Mutating a minibinder against a bacterial acyltransferase domain

Target, a bacterial phospholipid/glycerol acyltransferase domain-containing protein: MSYSVCLKISKLWCRYNLYFLKLFCSLSYTYDGPWVNSSQLIISKHQSAWETLFLAAYAEKPIFILKKELLRIPLFGWCLFLLKNIAIDRSDGVTALKKIMNSCNEHIANKRTLIIFPEGTRVPYGQTGTIKKGIFKIIESLKITSLVLNHDAGKYWSRDSFIIKPGSIAIKTLSLDYTAKADNLNTIIREHFN

Starting binder, 79 residues: MFNFDFAGMSKEEMQAAMLRLLKEGVENGDLAAFQLFILFLFYWARNYDDWSEEMEDIIDNLDDYWDEFIRRMERRLRQ

Predicted starting complex, target first:
């Protein structure tokens, strides 16, 4: 199956679901900052299925670095089923990290956009997640300019809930240059996520 | 992954269903028809490696079909 065809179908599904949420659940968004296609690495806060639909719909050739369990979630897992993804499984240890890094470099070379959720899991709205050391090592090792994306989607559609509240998700992004200030990366990401 | 049983449909039957659903969804702003069209696309993409000329044409014009579907839905909602 051609990746180009899979990408088109997956993006159509994601746009359809975003439209459905807007129409029937009165759930829309606002966006402030550089657009999702401005960088080949997106470091996104993780609260909901919503931000994954949004990123899959709008990021250029999206490649998600995610837990295998997320592939089984209806709506969300279906859009990711046809896409190329980098699955994280903690049982693999050091070998998994090397394999993940090789995959990341391959996708960067092929002009694809990597999407990473540094908290490693969906964190409920109002709670502070920690950046997982293994995931941060991936971010740190890539050494490319990235987009740090904050949002409050979990306020309206929390993890593992079928109840969706009306409102407007506020998306805010910040361009992050890794070239000179690597020591502050974790702090900058966390400050933007707050 | 999908719970729909498509196993009894030939490729030709599936293509005909997809064309009918796409037309109904786009021309009438029919949300359910457009949703089923997308589900058939997923099934086709998962189960078949080849694309007929008609299927390639559909894929090449998905953005246009989406735009027209949205225009028709927005018109219906204003009425």
């Amino acid at each position: 199956m051609s990746y180009s065809v899979c990408l088109k179908i997956s993006k159509l599904w994601c746009r359809y679901n975003l439209y459905f949420l807007k129409l029937f659940c009165s759930l829309s968004y606002t966006y402030d900052g550089p657009w999702v296609n401005s960088s080949q690495l997106i470091i996104s806060k993780h609260q909901s299925a919503w931000e994954t639909l949004f990123l899959a719909a709008y990021a250029e050739k999206p490649i998600f670095i995610l837990k295998k369990e997320l592939l089984r979630i209806p709506l969300f897992g279906w859009c990711l089923f046809l896409l190329k993804n980098i699955a994280i499984d903690r049982s693999d240890g050091v070998t998994a990290l090397k394999k993940i890094m090789n995959s990341c470099n391959e996708h960067i070379a092929n002009k694809r956009t990597l999407i990473i959720f540094p908290e490693g899991t969906r964190v409920p709205y109002g709670q502070t997640g920690t950046i997982k050391k293994g995931i941060f090592k991936i971010i740190e090792s890539l050494k490319i300019t990235s987009l740090v994306l904050n949002h409050d989607a979990g306020k309206y559609w929390s993890r593992d809930s079928f109840i969706i509240k009306p409102g407007s998700i506020a998306i805010k992004t910040l361009s992050l240059d890794y070239t000179a200030k690597a020591d502050n990366l974790n702090t900058i990401i966390r400050e933007h996520f707050n | 992954m999908f719970n729909f049983d498509f196993a009894g449909m030939s490729k030709e039957e599936m293509q005909a269903a997809m064309l009918r659903l796409l037309k109904e969804g786009v021309e009438n702003g029919d949300l359910a028809a457009f949703q089923l069209f997308i589900l058939f696309l997923f099934y086709w993409a998962r189960n078949y490696d080849d694309w007929s000329e008609e299927m390639e044409d559909i894929i090449d014009n998905l953005d246009d079909y989406w735009d027209e579907f949205i225009r028709r839905m927005e018109r219906r909602l204003r009425q």

The site was a largely helical, hydrophobic surface, running from target Met1 to Phe24 and taking in Trp78, Phe81 and Leu82, with positive charges at Lys8 and Arg15. The binder met it mainly with its second and third helices. All structures and binding effects described here were computed, not measured.

Mutations are in the binder. Each mutant was made from and compared with the working design, the best so far, which changed only where stated.

1. Together, p.Trp51His, p.Met73Trp and p.Glu74Tyr gave a large predicted loss. Trp51 had covered target Met1 and Val5, while Met73 lay against target Tyr19 and Glu74 grazed it. The mutant could not be placed reliably, so less hydrophobic cover at one end and crowding at the other are only possible explanations.

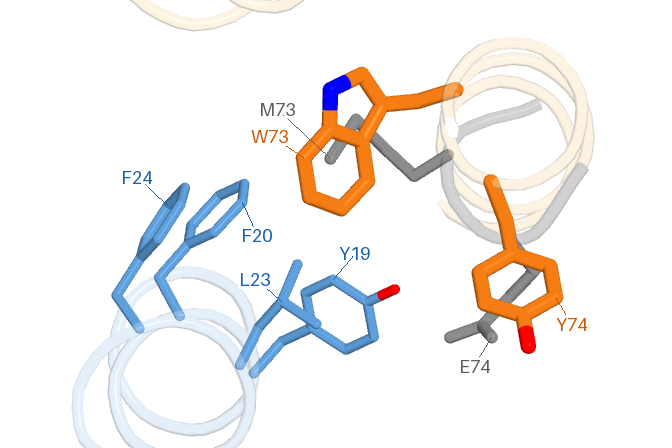
Mutations p.Met73Trp and p.Glu74Tyr near target Tyr19, Phe20, Leu23 and Phe24, with old side chains gray, new ones orange and target residues blue. Each close-up shows one of several predicted models, with close polar atoms joined by dashes; the text goes by what most predictions agree on, which may be fewer bonds.

2. The mutation p.Asp63Gln was predicted to destabilize the complex severely. Asp63 had formed a salt bridge with target Arg15, and the mutant had no dependable binding geometry. Glutamine can hydrogen-bond but is neutral, which suggests that the charge mattered.

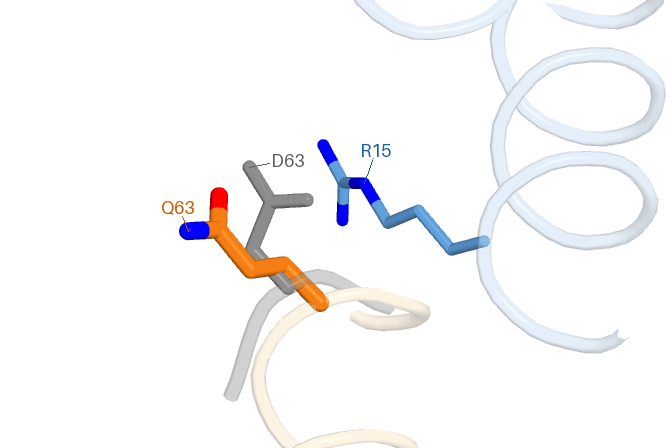
Mutation p.Asp63Gln beside target Arg15.

3. Combining p.Phe34Met, p.Phe42Glu and p.Asp63Asn produced a predicted loss, with the docking left uncertain. Phe34 had touched target Leu12 and Tyr16, and Phe42 had sat among target Ile9, Trp13, Trp78, Cys79 and Leu82. Putting a carboxylate in that greasy pocket could be costly, as could neutralizing the partner of Arg15.

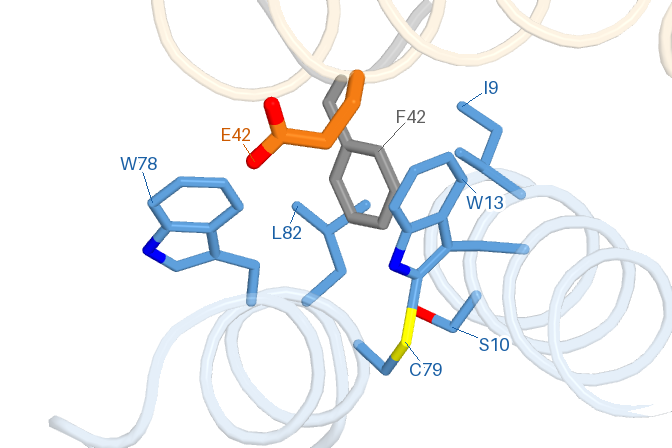
Mutation p.Phe42Glu among target Ile9, Ser10, Trp13, Trp78, Cys79 and Leu82.

4. With p.Met1Leu, predicted stability was essentially unchanged. The binder's first residue moved from target Phe81 to Trp78, while target Tyr16 lost its contact with binder Phe34 and its hydrogen bond to the Leu31 backbone. This terminal position apparently accepted either hydrophobic side chain.

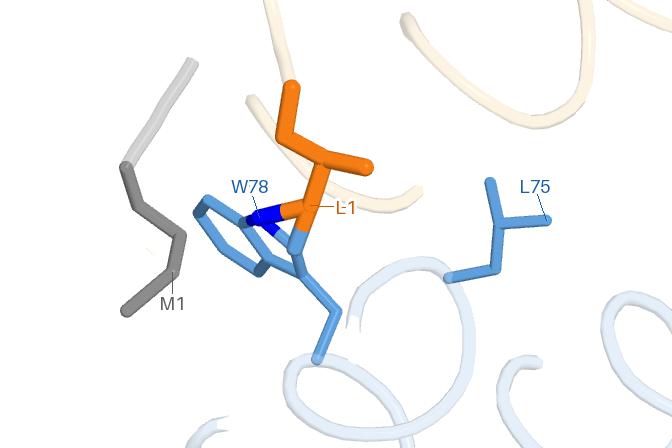
Mutation p.Met1Leu near target Leu75 and Trp78, with the old binder laid onto the new pose.

5. The substitution p.Leu41Ile was predicted to destabilize the complex. Leu41 had rested on target Ile9, and no trustworthy arrangement emerged for its isomer. Isoleucine is similarly hydrophobic but branches nearer the backbone, so shape or helical preference probably made the difference.

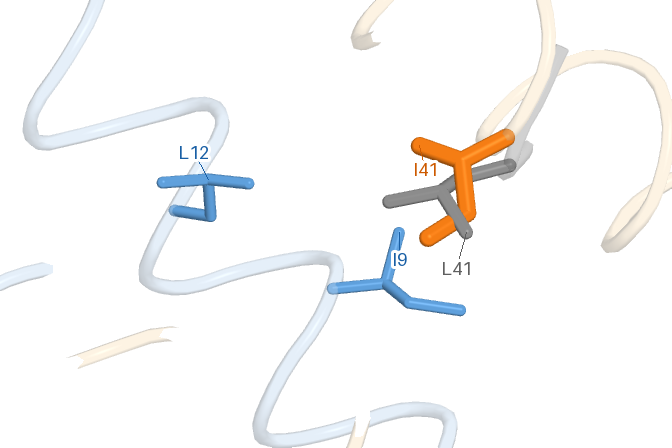
Mutation p.Leu41Ile beside target Ile9 and Leu12.

6. The set p.Gln35Leu, p.Leu41Pro and p.Phe42Leu brought a heavy predicted loss and no reliable placement. The original residues had contacted target Tyr16, Ile9 and the Trp13/Trp78 pocket, respectively. Proline in the middle of the second helix is an obvious suspect, because it interrupts backbone hydrogen bonding, but it was not tested alone.

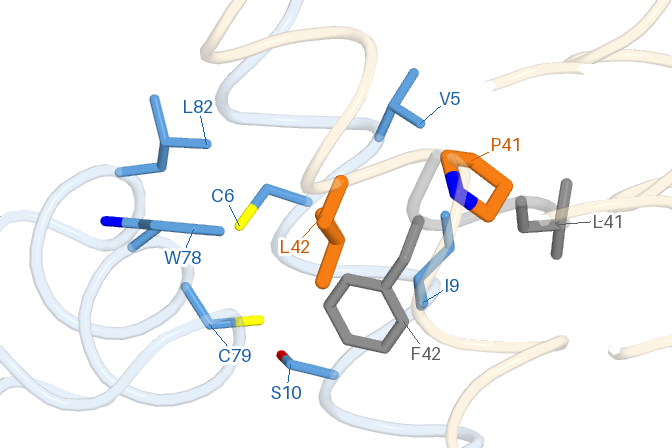
Mutations p.Phe42Leu and p.Leu41Pro near target Val5, Cys6, Ile9, Ser10, Trp78, Cys79 and Leu82.

7. A mutant carrying p.Leu41Ile, p.Arg46Asn and p.Glu74Leu was predicted to destabilize the complex strongly. Its contacts could not be assigned with confidence. Isoleucine at 41 had been unfavorable alone, and the further changes, to Arg46 against target Phe81 and Glu74 near target Tyr19, may have added to that cost.

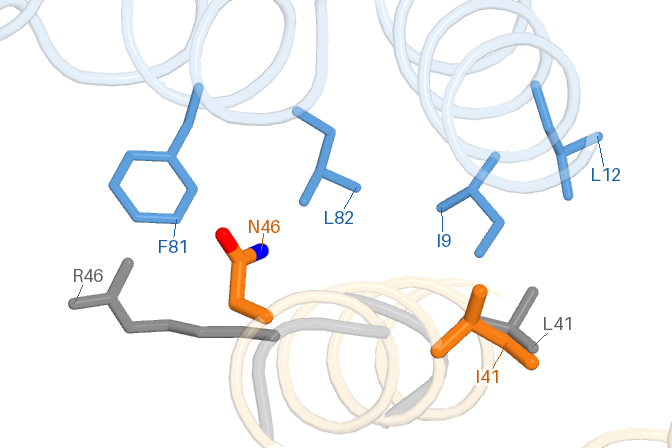
Mutations p.Arg46Asn and p.Leu41Ile near target Ile9, Leu12, Phe81 and Leu82, with the mutant laid onto the earlier design's pose.

8. For p.Arg46Lys, the prediction was roughly neutral. Arginine had leaned on target Phe81, whereas lysine found no lasting partner. Target Tyr16 meanwhile exchanged its hydrogen bond to the binder's Leu31 backbone for one to Gln35. The contact between Arg46 and Phe81 therefore seemed dispensable.

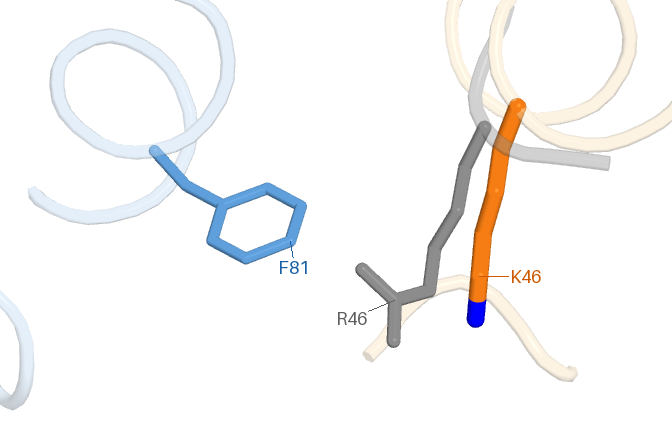
Mutation p.Arg46Lys beside target Phe81.

9. Introducing p.Ala45Ile, p.Arg46Val and p.Phe69Lys led to a large predicted loss, without a well-defined complex. Ala45 had fitted against target Met1 and Leu82, Arg46 against Phe81, and Phe69 against Tyr16 and Tyr19. Adjacent β-branched residues might strain the helix or crowd the target, and lysine would replace an aromatic contact with a charge.

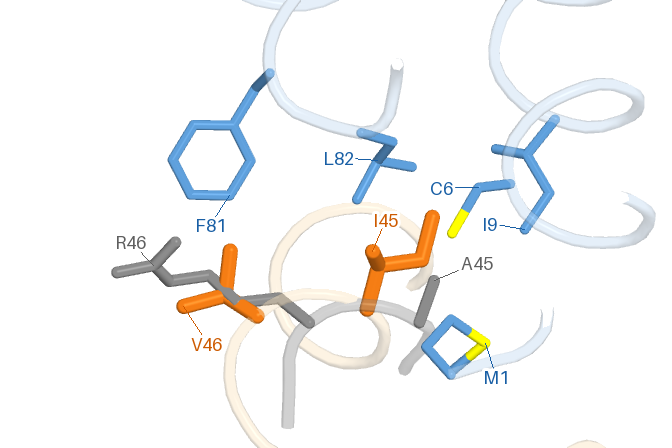
Mutations p.Ala45Ile and p.Arg46Val near target Met1, Cys6, Ile9, Phe81 and Leu82, with the mutant laid onto the earlier design's pose.

10. The combination p.Gln35Leu, p.Leu39Trp and p.Leu41Val was predicted to destabilize the complex greatly, leaving its geometry unresolved. Leu39 had lain against target Trp13 and Trp78, where another indole might not fit. Valine may also have reached target Ile9 poorly, and leucine at 35 could offer target Tyr16 no side-chain hydrogen bond.

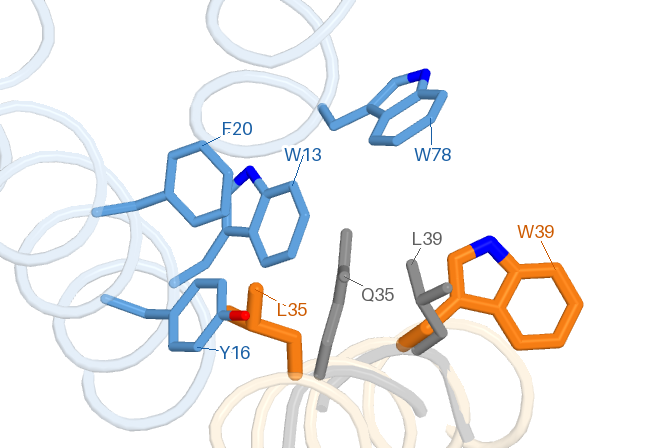
Mutations p.Leu39Trp and p.Gln35Leu near target Trp13, Tyr16, Phe20 and Trp78, with the mutant laid onto the earlier design's pose.

11. On its own, p.Phe34Trp gave a predicted loss. Phenylalanine had nestled against target Leu12 and Tyr16. The larger ring may have been too bulky there, although the mutant's position was too uncertain to show a clash.

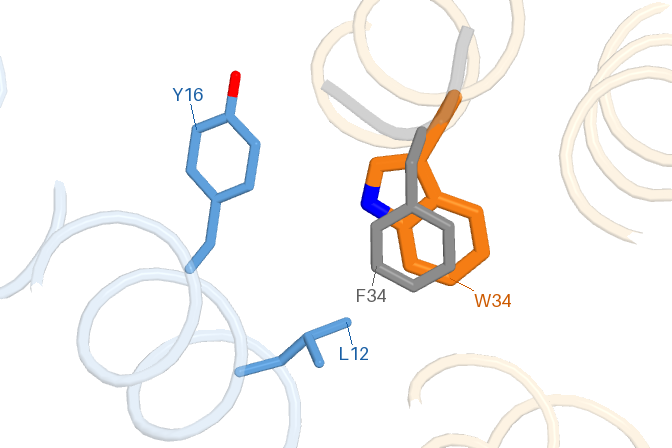
Mutation p.Phe34Trp beside target Leu12 and Tyr16.

12. Changing three residues, p.Trp44Asp, p.Trp66Phe and p.Ile70Ala, was predicted to destabilize the complex. Trp44 had only brushed target Met1, but Trp66 had spanned target Leu12, Arg15, Tyr16 and Tyr19, with Ile70 also against Tyr19. No convincing docking remained, plausibly because all three replacements removed hydrophobic surface.

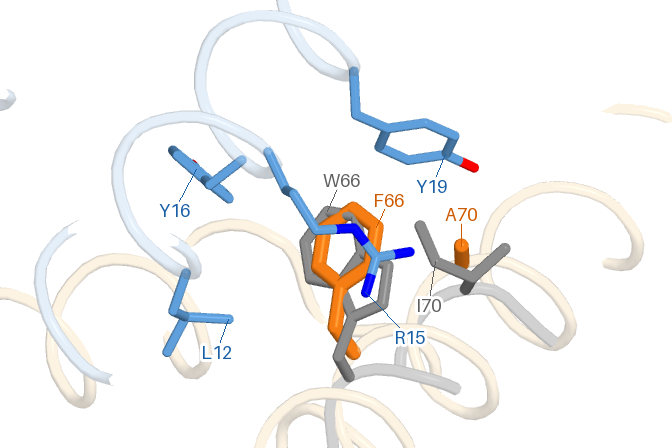
Mutations p.Trp66Phe and p.Ile70Ala near target Leu12, Arg15, Tyr16 and Tyr19.

13. The mutation p.Phe42Met produced a large predicted gain and became the working design. Methionine kept the contacts with target Ile9, Trp13, Trp78 and Leu82, and gave up Cys79. The contacts alone do not explain the gain, but a flexible, unbranched chain may follow this pocket's walls better than a rigid ring.

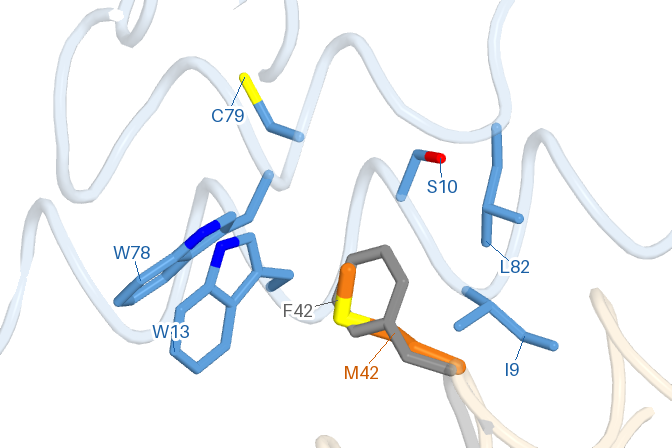
Mutation p.Phe42Met among target Ile9, Ser10, Trp13, Trp78, Cys79 and Leu82.

14. Jointly, p.Leu31Gln, p.Trp51Met and p.Asp63Glu were predicted to stabilize the complex, and all three joined Met42 in the working design. Gln31 stayed against target Tyr16, Phe20 and Phe24, now hydrogen-bonding to Tyr16 through its side chain instead of its backbone. Met51 retained target Met1 and Val5 but not Ile9, and Glu63 preserved the Arg15 salt bridge. Elsewhere, binder Gln35 gained a hydrogen bond to Tyr16, Phe69 and Met73 reached Phe20, and Leu77 left target Leu23. Better polar pairing around Tyr16 may have helped, though no mutation can be credited individually.

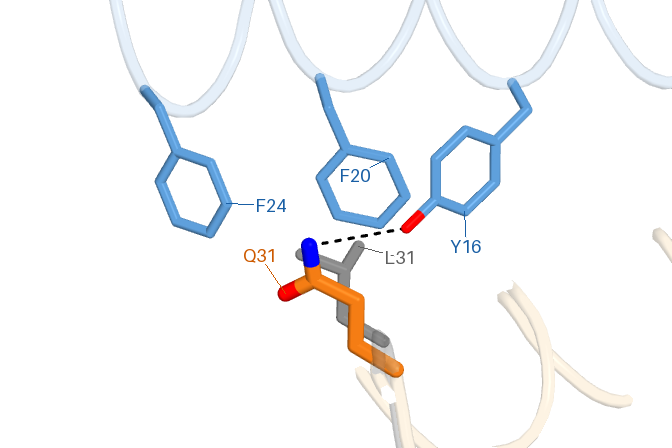
Mutation p.Leu31Gln beside target Tyr16, Phe20 and Phe24.

15. With p.Gln31Met, p.Ile59Leu and p.Ile70Ser came a steep predicted loss. Met31 kept the aromatic neighbors but hydrogen-bonded to target Tyr16 only through the backbone. Leu59 still touched target Val5 and Ile9, and Ser70 stayed against target Tyr19, adding a backbone hydrogen bond. Binder Phe69 shifted from Phe20 to Tyr16 and Tyr19, Met73 also left Phe20, and Leu77 regained Leu23. Losing the amide at 31 or the bulk at 70 could have contributed.

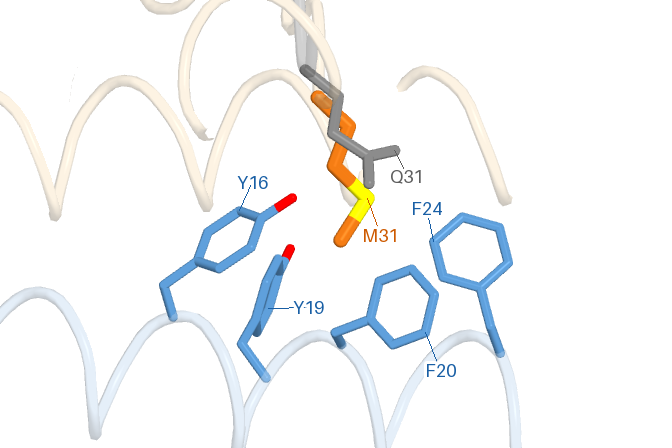
Mutation p.Gln31Met near target Tyr16, Tyr19, Phe20 and Phe24.

16. Shortening a side chain with p.Ile59Val made little predicted difference. Valine kept target Val5 and touched Lys8 instead of Ile9, while binder Leu62 picked up Ile9. That neighbor may have compensated for the missing carbon.

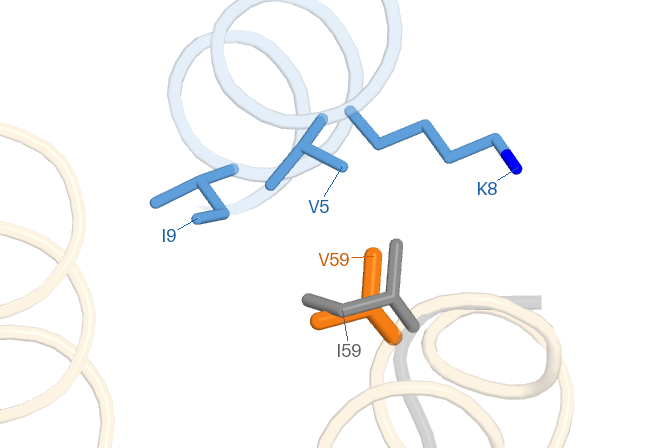
Mutation p.Ile59Val near target Val5, Lys8 and Ile9.

17. The trio p.Leu41Gln, p.Leu62Phe and p.Phe69Tyr was predicted to destabilize the complex markedly, and no credible bound arrangement was found. Leu41 had met target Ile9, Leu62 had met Lys8 and Leu12, and Phe69 had met Phe20. Added polarity at 41 or 69, or added bulk at 62, could each have disturbed this packing.

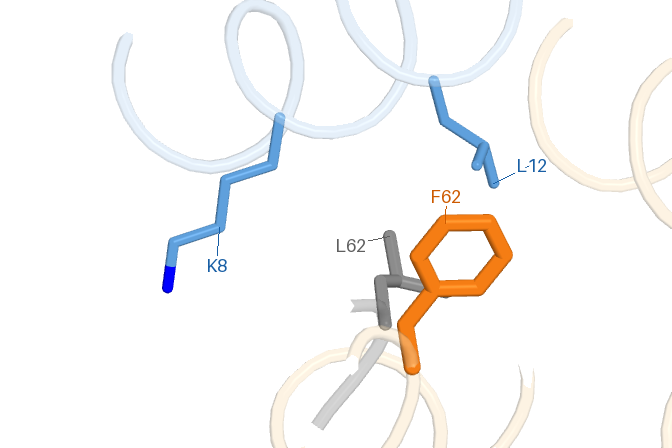
Mutation p.Leu62Phe beside target Lys8 and Leu12, with the mutant laid onto the earlier design's pose.

18. The mutation p.Met42Thr caused a large predicted loss. In the working design, methionine reached target Ile9, Trp13, Trp78, Phe81 and Leu82. Threonine kept only Trp78 and Leu82, and binder Ala45 lost Leu82 as well. A short, polar side chain probably left the pocket underfilled.

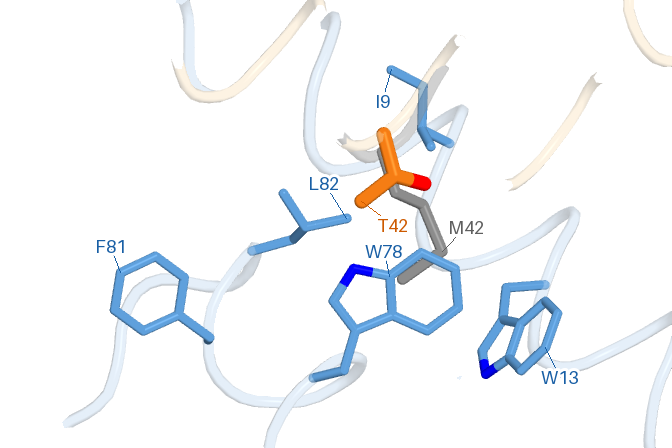
Mutation p.Met42Thr among target Ile9, Trp13, Trp78, Phe81 and Leu82.

The best design was mutant 14, carrying p.Leu31Gln, p.Phe42Met, p.Trp51Met and p.Asp63Glu. It showed a large predicted gain over the start, with a confidently modelled interface.

Final binder: MFNFDFAGMSKEEMQAAMLRLLKEGVENGDQAAFQLFILFLMYWARNYDDMSEEMEDIIDNLEDYWDEFIRRMERRLRQ

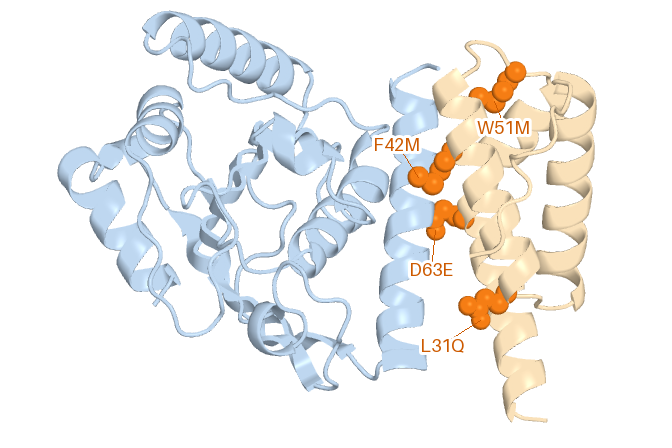
The final complex, with the target pale blue, the binder pale orange and side chains that differ from the start as orange spheres.

The predictions favor a hydrophobic binding face with well-placed polar partners. The clearest preference was for long, flexible methionine at binder position 42, in the pocket around target Ile9, Trp13 and Trp78. Leucine at 41 suited target Ile9, and an acidic residue at 63 suited target Arg15. The best model also paired binder Asp60 with target Lys8, set Gln31 and Gln35 against Tyr16, and laid Trp66, Phe69, Ile70 and Met73 along the aromatic stretch from Tyr16 to Phe20, although none of these was tested alone. Binder positions 1, 46 and 59 tolerated conservative changes.

The predictions argue against a short polar residue at 42, a neutral amide at 63, β-branching at 41 and tryptophan at 34. Proline within the second helix and charges on the hydrophobic face also look unfavorable, but that evidence came only from combined mutations.